Side-chain preferences of a minibinder against a DUF2185 domain-containing protein

An arginine stands out among the hydrophobic and aromatic strand residues of this site on a Sphingosinicellaceae DUF2185 domain-containing protein, bordered by acidic loops and an acidic helix. A 78-residue minibinder meets this surface mainly through helix 1, with support from helix 3. All structures and changes in binding described here are computed rather than measured.

Target sequence: MTVDVGDFCLVDQCILTDGVKVGFLYREPPEPGEPHGDSGWSIRGEAGDATDAEIDARAIAYVPLAAVLAVDDSWRHLVDSSPGSAFARSPRTWKFEAVDPDAE

Starting binder: QRYLKYKIQFALHRIRRKLKLMDDDDDDEEQIEKLIKRLIKRVKKMIEKGYSSKTIIKFLKKLLKILKMKLKKKKKKQ

Here is the predicted structure of the unmutated complex.
């Protein structure tokens, strides 16, 4: 079940332009019929010292998965995870941990 | 709770993208931004009224389904 890294994803623009590392990502069922293909991935940069308001204001880009992997390859081992999967980078260990994206 | 908020933000961006894909005419881009601003206001009101993040996500996903169906029909007519 290998994902096509040419398929597009939603990603914080700061990951692509400002050196921010991937901090949270989740996959939904890919949307069929998208012009460039849809991977189903939505990718948020690590928060660092940013406030909630600063994170809320982050611009979001729609780009191939390959573009995200080119600037941050640390999550490549997760890229083929099934829809429904979600991961967050631990600030303590810097490793990704599976999370429940629907936890209240 | 933080992850549900992120999902709402990404769902809103997916809706904006679908509206742009349905727009064959650049003159409609201003109307798309107005629709998105109204949707954002609606989501903020739902938060104020105490709707859960899961309920808001369900609402946005239903809207995405409707937009997907309309886009599919538009492509068949072309």
């Amino acid at each position: 079940m290998t994902v096509d890294v040419g398929d597009f994803c939603l990603v914080d623009q700061c990951i692509l332009t400002d050196g921010v590392k991937v901090g949270f990502l989740y996959r939904e069922p890919p949307e069929p019929g998208e012009p460039h293909g849809d991977s189903g991935w939505s990718i948020r940069g690590e928060a660092g010292d940013a406030t909630d308001a600063e994170i809320d204001a982050r611009a979001i880009a729609y780009v191939p998965l390959a573009a995200v992997l080119a600037v941050d390859d640390s999550w490549r081992h997760l890229v083929d995870s099934s829809p429904g999967s979600a991961f967050a980078r631990s600030p303590r260990t810097w490793k990704f941990e599976a999370v429940d994206p629907d936890a209240e | 709770q933080r992850y549900l908020k992120y999902k709402i933000q990404f769902a809103l961006h997916r809706i904006r993208r679908k509206l742009k894909l349905m727009d064959d005419d650049d003159d409609d881009e201003e109307q798309i931004e107005k629709l998105i601003k109204r949707l954002i206001k609606r989501v903020k009101k739902m938060i104020e009224k105490g709707y859960s993040s899961k309920t808001i996500i369900k609402f946005l996903k239903k809207l995405l389904k409707i937009l997907k169906m309309k886009l599919k029909k538009k492509k068949k007519k072309q």

Each variant is made from, and compared with, the template, meaning the best design so far. Swaps always refer to binder residues.

Y3E/K5H replaces a tyrosine lying against target F24, A88, V99 and P101, and a lysine paired with target D56. This variant is predicted to lose much of its affinity. No reliable pose emerges. A carboxylate probably suits that nonpolar patch poorly, although the two swaps cannot be separated.

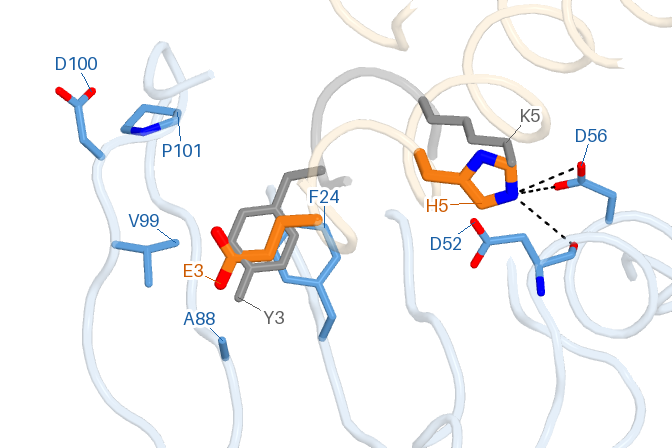
Y3E/K5H near target F24, D56, A88, V99 and P101, with old side chains in gray, new ones in orange and target residues in blue. These views use one predicted model apiece and draw its polar contacts as dashes; the text counts only contacts that most of the models share.

F10M changes the helix 1 ring that rests on target L10, Y26, S42, I43, R44 and I60. Taken on its own, the swap appears to disfavor modelled binding. Methionine reaches target V11 but leaves Y26 and I43, suggesting that a flexible chain covers the strands less fully.

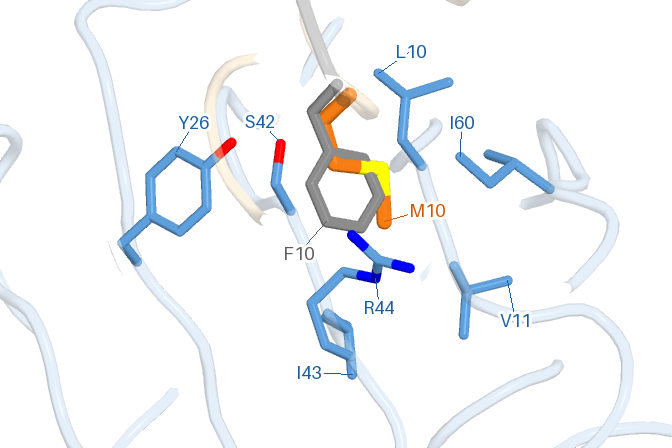
F10M among target L10, V11, Y26, I43, R44 and I60.

Y6S/F10Q removes that same ring and a tyrosine touching target F24, R44 and I55. Against the template, the prediction is far worse. The binder cannot be placed with confidence, plausibly because smaller polar residues leave the hydrophobic center of the site uncovered.

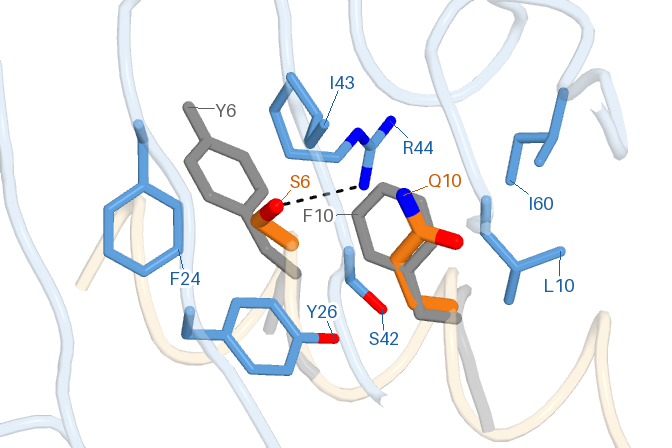
Y6S/F10Q with target L10, F24, Y26, R44 and I60.

F10L/H13F alters the central phenylalanine and a histidine resting on target I60. The variant is expected to bind far more weakly. It has no dependable pose even though both new residues are hydrophobic, which suggests that shape matters too.

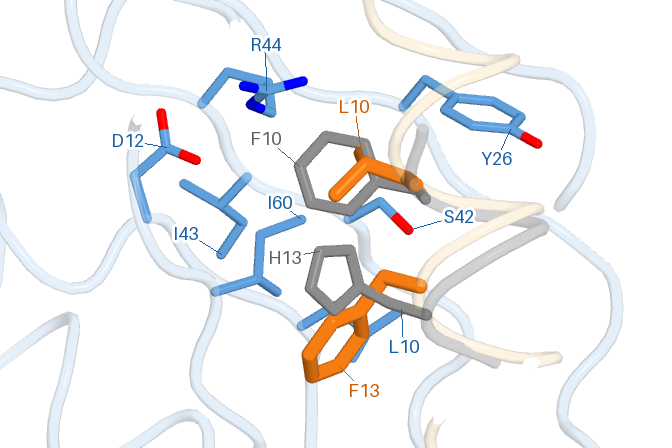
F10L/H13F beside target L10, D12, Y26 and I60.

K5T/F10L changes the lysine bridging to target D56 along with the ring over the strands. Together, the swaps appear to strongly disfavor computed binding. Again the placement is uncertain. Leucine at position 10 is the shared suspect, but it is never tested alone.

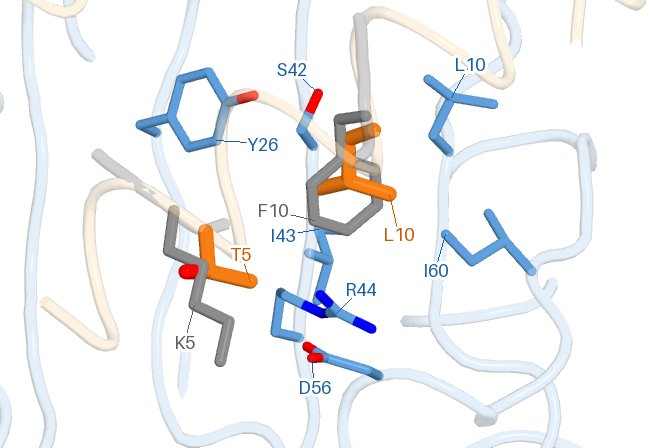
K5T/F10L with target L10, Y26, R44, D56 and I60.

L4Y/Q9K replaces a leucine touching target D102 and E104, and a glutamine hydrogen-bonded to target R44 and D56. Relative to the template, predicted binding is worse. The tyrosine only grazes the target's tail. The lysine finds backbone hydrogen bonds at target D56 and R58 but sits near R44, where repulsion may outweigh them.

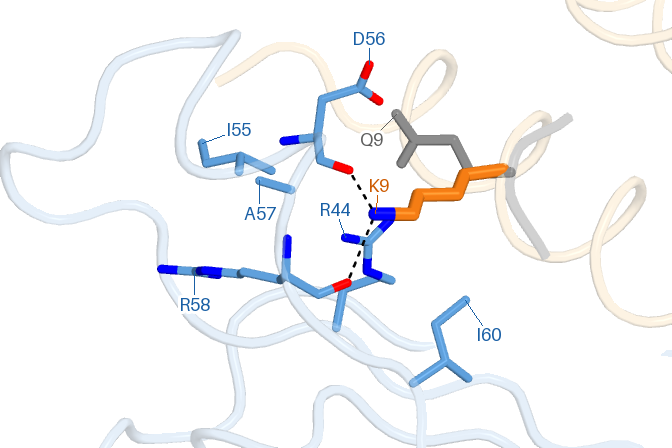
Q9K near target R44, D56, R58 and I60.

R14Y/K18I removes an arginine paired with target E28 and D38, and a lysine paired with target E31 and E34. A large loss of affinity is predicted. No convincing complex forms in the model, probably because neutral side chains no longer complement the acidic loop.

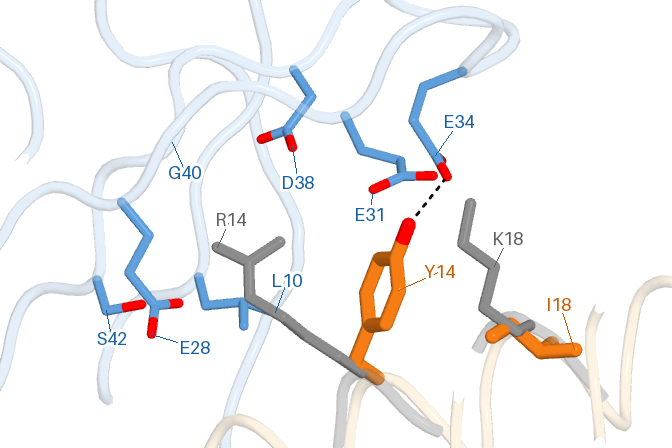
R14Y/K18I facing target E28, E31, E34 and D38.

Q1N/Y6D changes the terminal glutamine beside target E104 and the tyrosine on target F24, R44 and I55. The pair appears roughly neutral for modelled binding. The asparagine hydrogen-bonds to the backbone of target A103. The aspartate forms a salt bridge with target R44 but lies near D56, and binder Q9 loses its hydrogen bonds. Gains and losses may cancel, and the template stays.

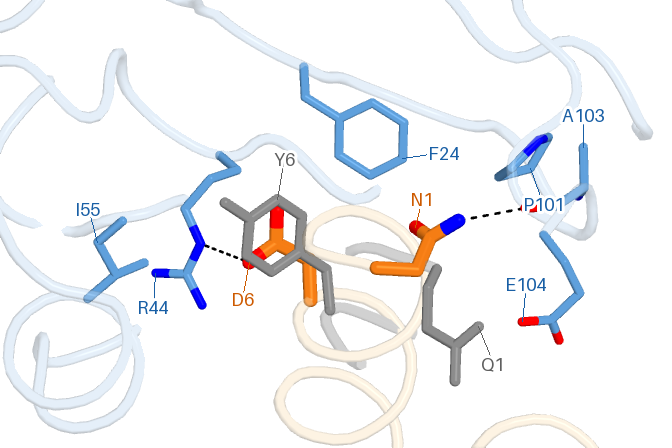
Q1N/Y6D with target F24, R44, I55, A103 and E104.

K7M/F10M alters the central ring and a lysine that touches target Y26 and pairs with D102. Compared with the template, the prediction is about equivalent. Binder M7 lies against target F24, Y26 and P101. Since F10M alone is unfavorable, K7M seems to compensate, perhaps by covering nearby aromatic surface. Neither swap is kept.

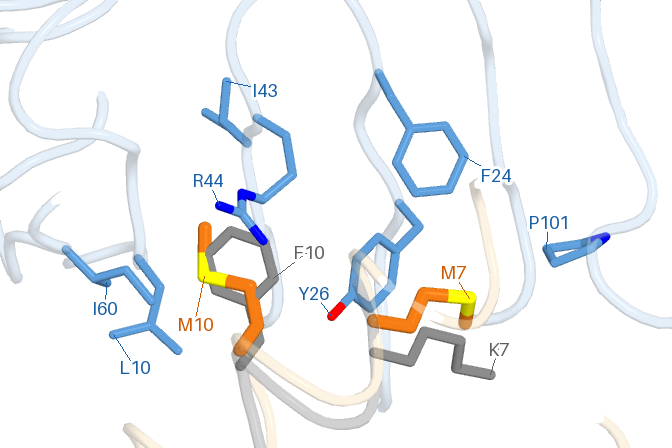
K7M/F10M among target L10, F24, Y26, R44 and P101.

H13F/R17M replaces the histidine on target I60 and an arginine that pairs with target E34 and leans on Y62. This variant is expected to lose affinity. The phenylalanine touches target L10 and I60, and the methionine retains Y62. The missing salt bridge may contribute, as may the loss of contact between binder F10 and target Y26.

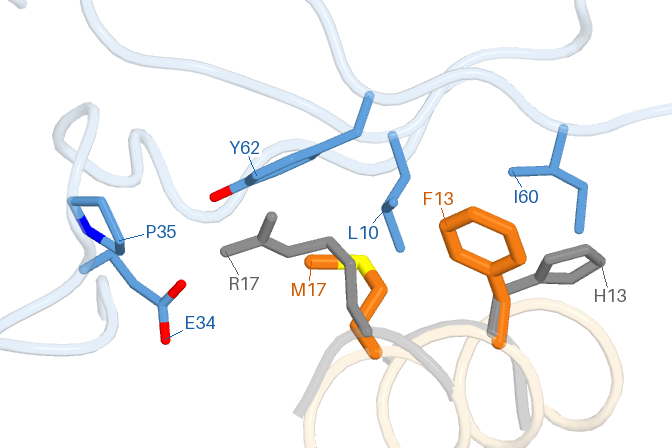
H13F/R17M near target L10, E34, I60 and Y62.

Q1L/K75L changes the glutamine beside target E104 and a helix 3 lysine hydrogen-bonded to the backbone of target G33. Jointly, the swaps appear to disfavor predicted binding. Binder L1 merely brushes the target and L75 has no lasting contact, so polar groups seem to be traded for little burial.

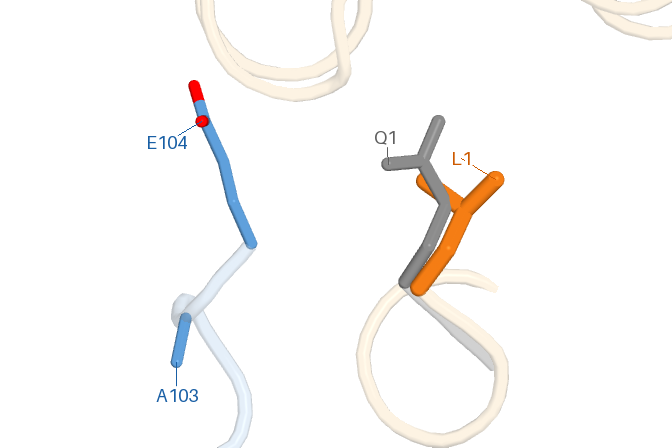
Q1L beside target A103 and E104.

M22I/K68T replaces a helix 1 methionine with no persistent target contact and a helix 3 lysine paired with target E31. Set against the template, computed binding is far better. Binder I22 stays off the target, while T68 rests on target P32. Binder R14 now touches target E31, binder K18 hydrogen-bonds to the P32 backbone, and binder L21 meets target E34, although some salt bridges disappear. A closer fit to the loop is a plausible cause, but neither swap can be credited alone. This variant becomes the template.

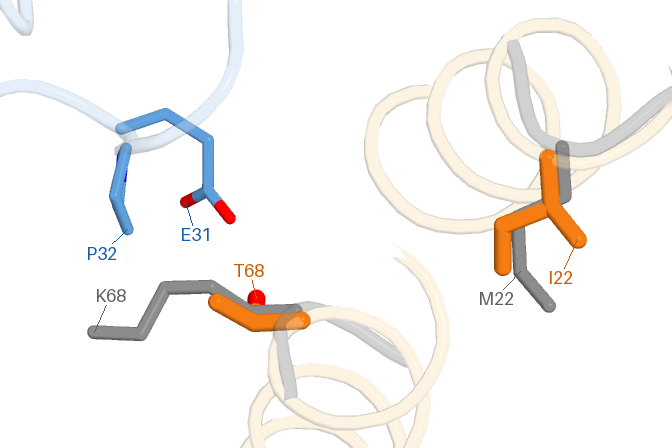
M22I/K68T with target E31 and P32.

K5R changes the lysine that forms a salt bridge with target D56. The variant is predicted to gain affinity. Arginine preserves the bridge and lies against target D52 and D56, while binder R2 pairs with D52. The broad guanidinium group probably fits this acidic helix more fully, and the swap joins the template.

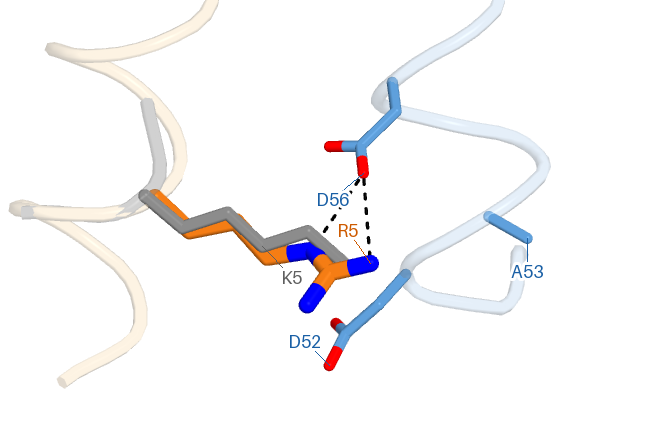
K5R against target D52, A53 and D56.

L21N replaces a helix 1 leucine that, in the current template, rests on target P35. By itself, the swap appears to strongly disfavor modelled binding. Asparagine makes no stable contact, and binder K18 loses its hydrogen bond to target P32. The leucine may hold the loop in place through nonpolar contact with proline.

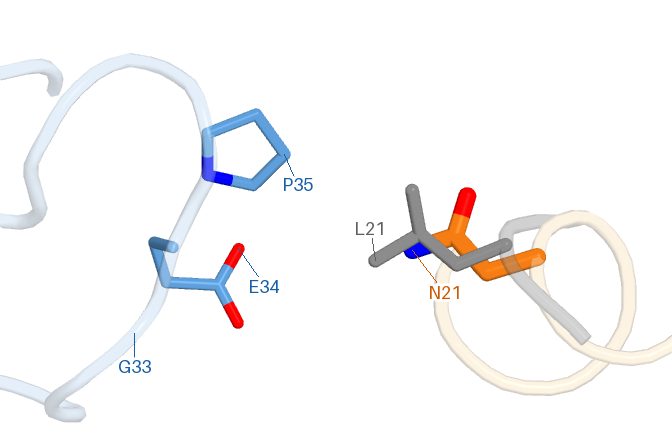
L21N near target G33, E34 and P35.

I15A shortens a helix 1 isoleucine that has no sustained contact with the target. Against the template, the prediction is far worse. Alanine also stays clear of the target, yet binder K18 and T68 lose their contacts with target P32. The isoleucine may support the helix packing that positions them.

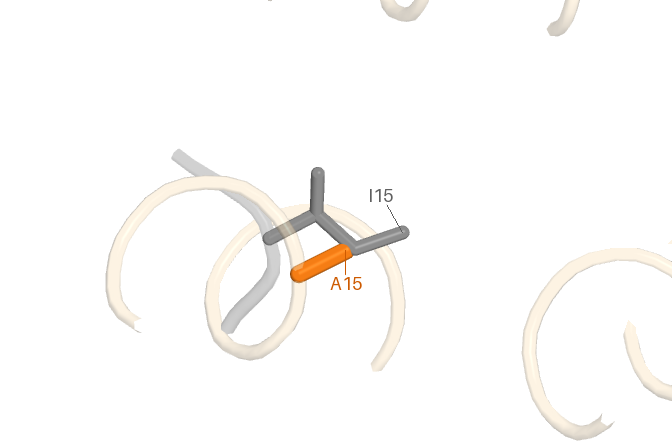
I15A, with no target residue close enough to be drawn.

S52T alters a binder loop serine that does not steadily touch the target. The variant is expected to lose affinity. Threonine makes no lasting contact either, and the contacts do not explain the result.

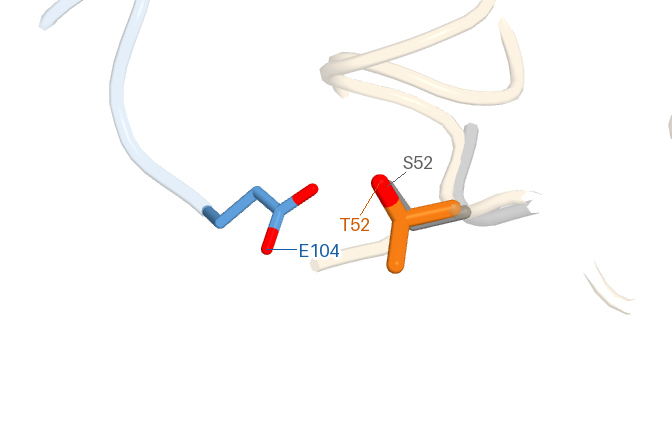
S52T near target E104, with the old binder laid onto the new pose.

The best design carries K5R/M22I/K68T and is predicted to bind far better than the start, with a confidently modelled interface.

Final binder: QRYLRYKIQFALHRIRRKLKLIDDDDDDEEQIEKLIKRLIKRVKKMIEKGYSSKTIIKFLKKLLKILTMKLKKKKKKQ

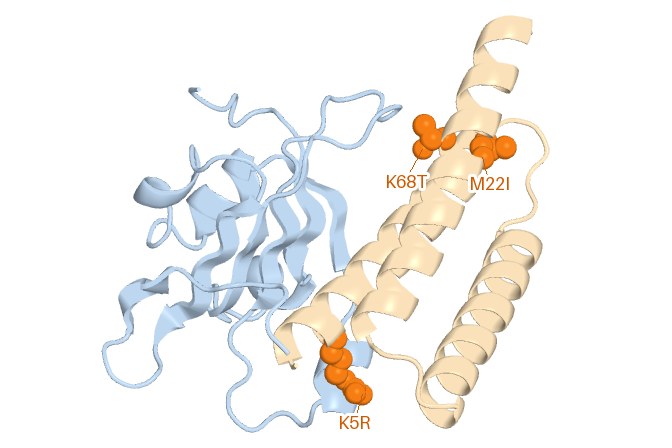
The final complex, with the target in pale blue, the binder in pale orange and side chains that differ from the start as orange spheres.

The predictions favor a helix that lays aromatic side chains across the target's strands, with binder F10 at the center and Y3 and Y6 toward target F24. There is some latitude: methionine is tolerated at position 10 alongside M7, and aspartate at position 6, facing target R44, alongside N1. Around this center they favor positive charge, with binder R5 at target D52 and D56, and binder R14, R17 and K18 along the acidic loop.

That loop also seems to reward close, uncharged contact with its prolines, from binder L21 and from T68, introduced together with I22. Binder I15 is best left bulky even though it makes no steady target contact. The predictions argue against asparagine at position 21 and threonine at 52. Less certainly, since the evidence comes from paired swaps, they discourage leucine or glutamine at 10, an acid at 3, a lysine at 9 beside target R44, and neutral replacements for the basic helix 1 residues facing the loop.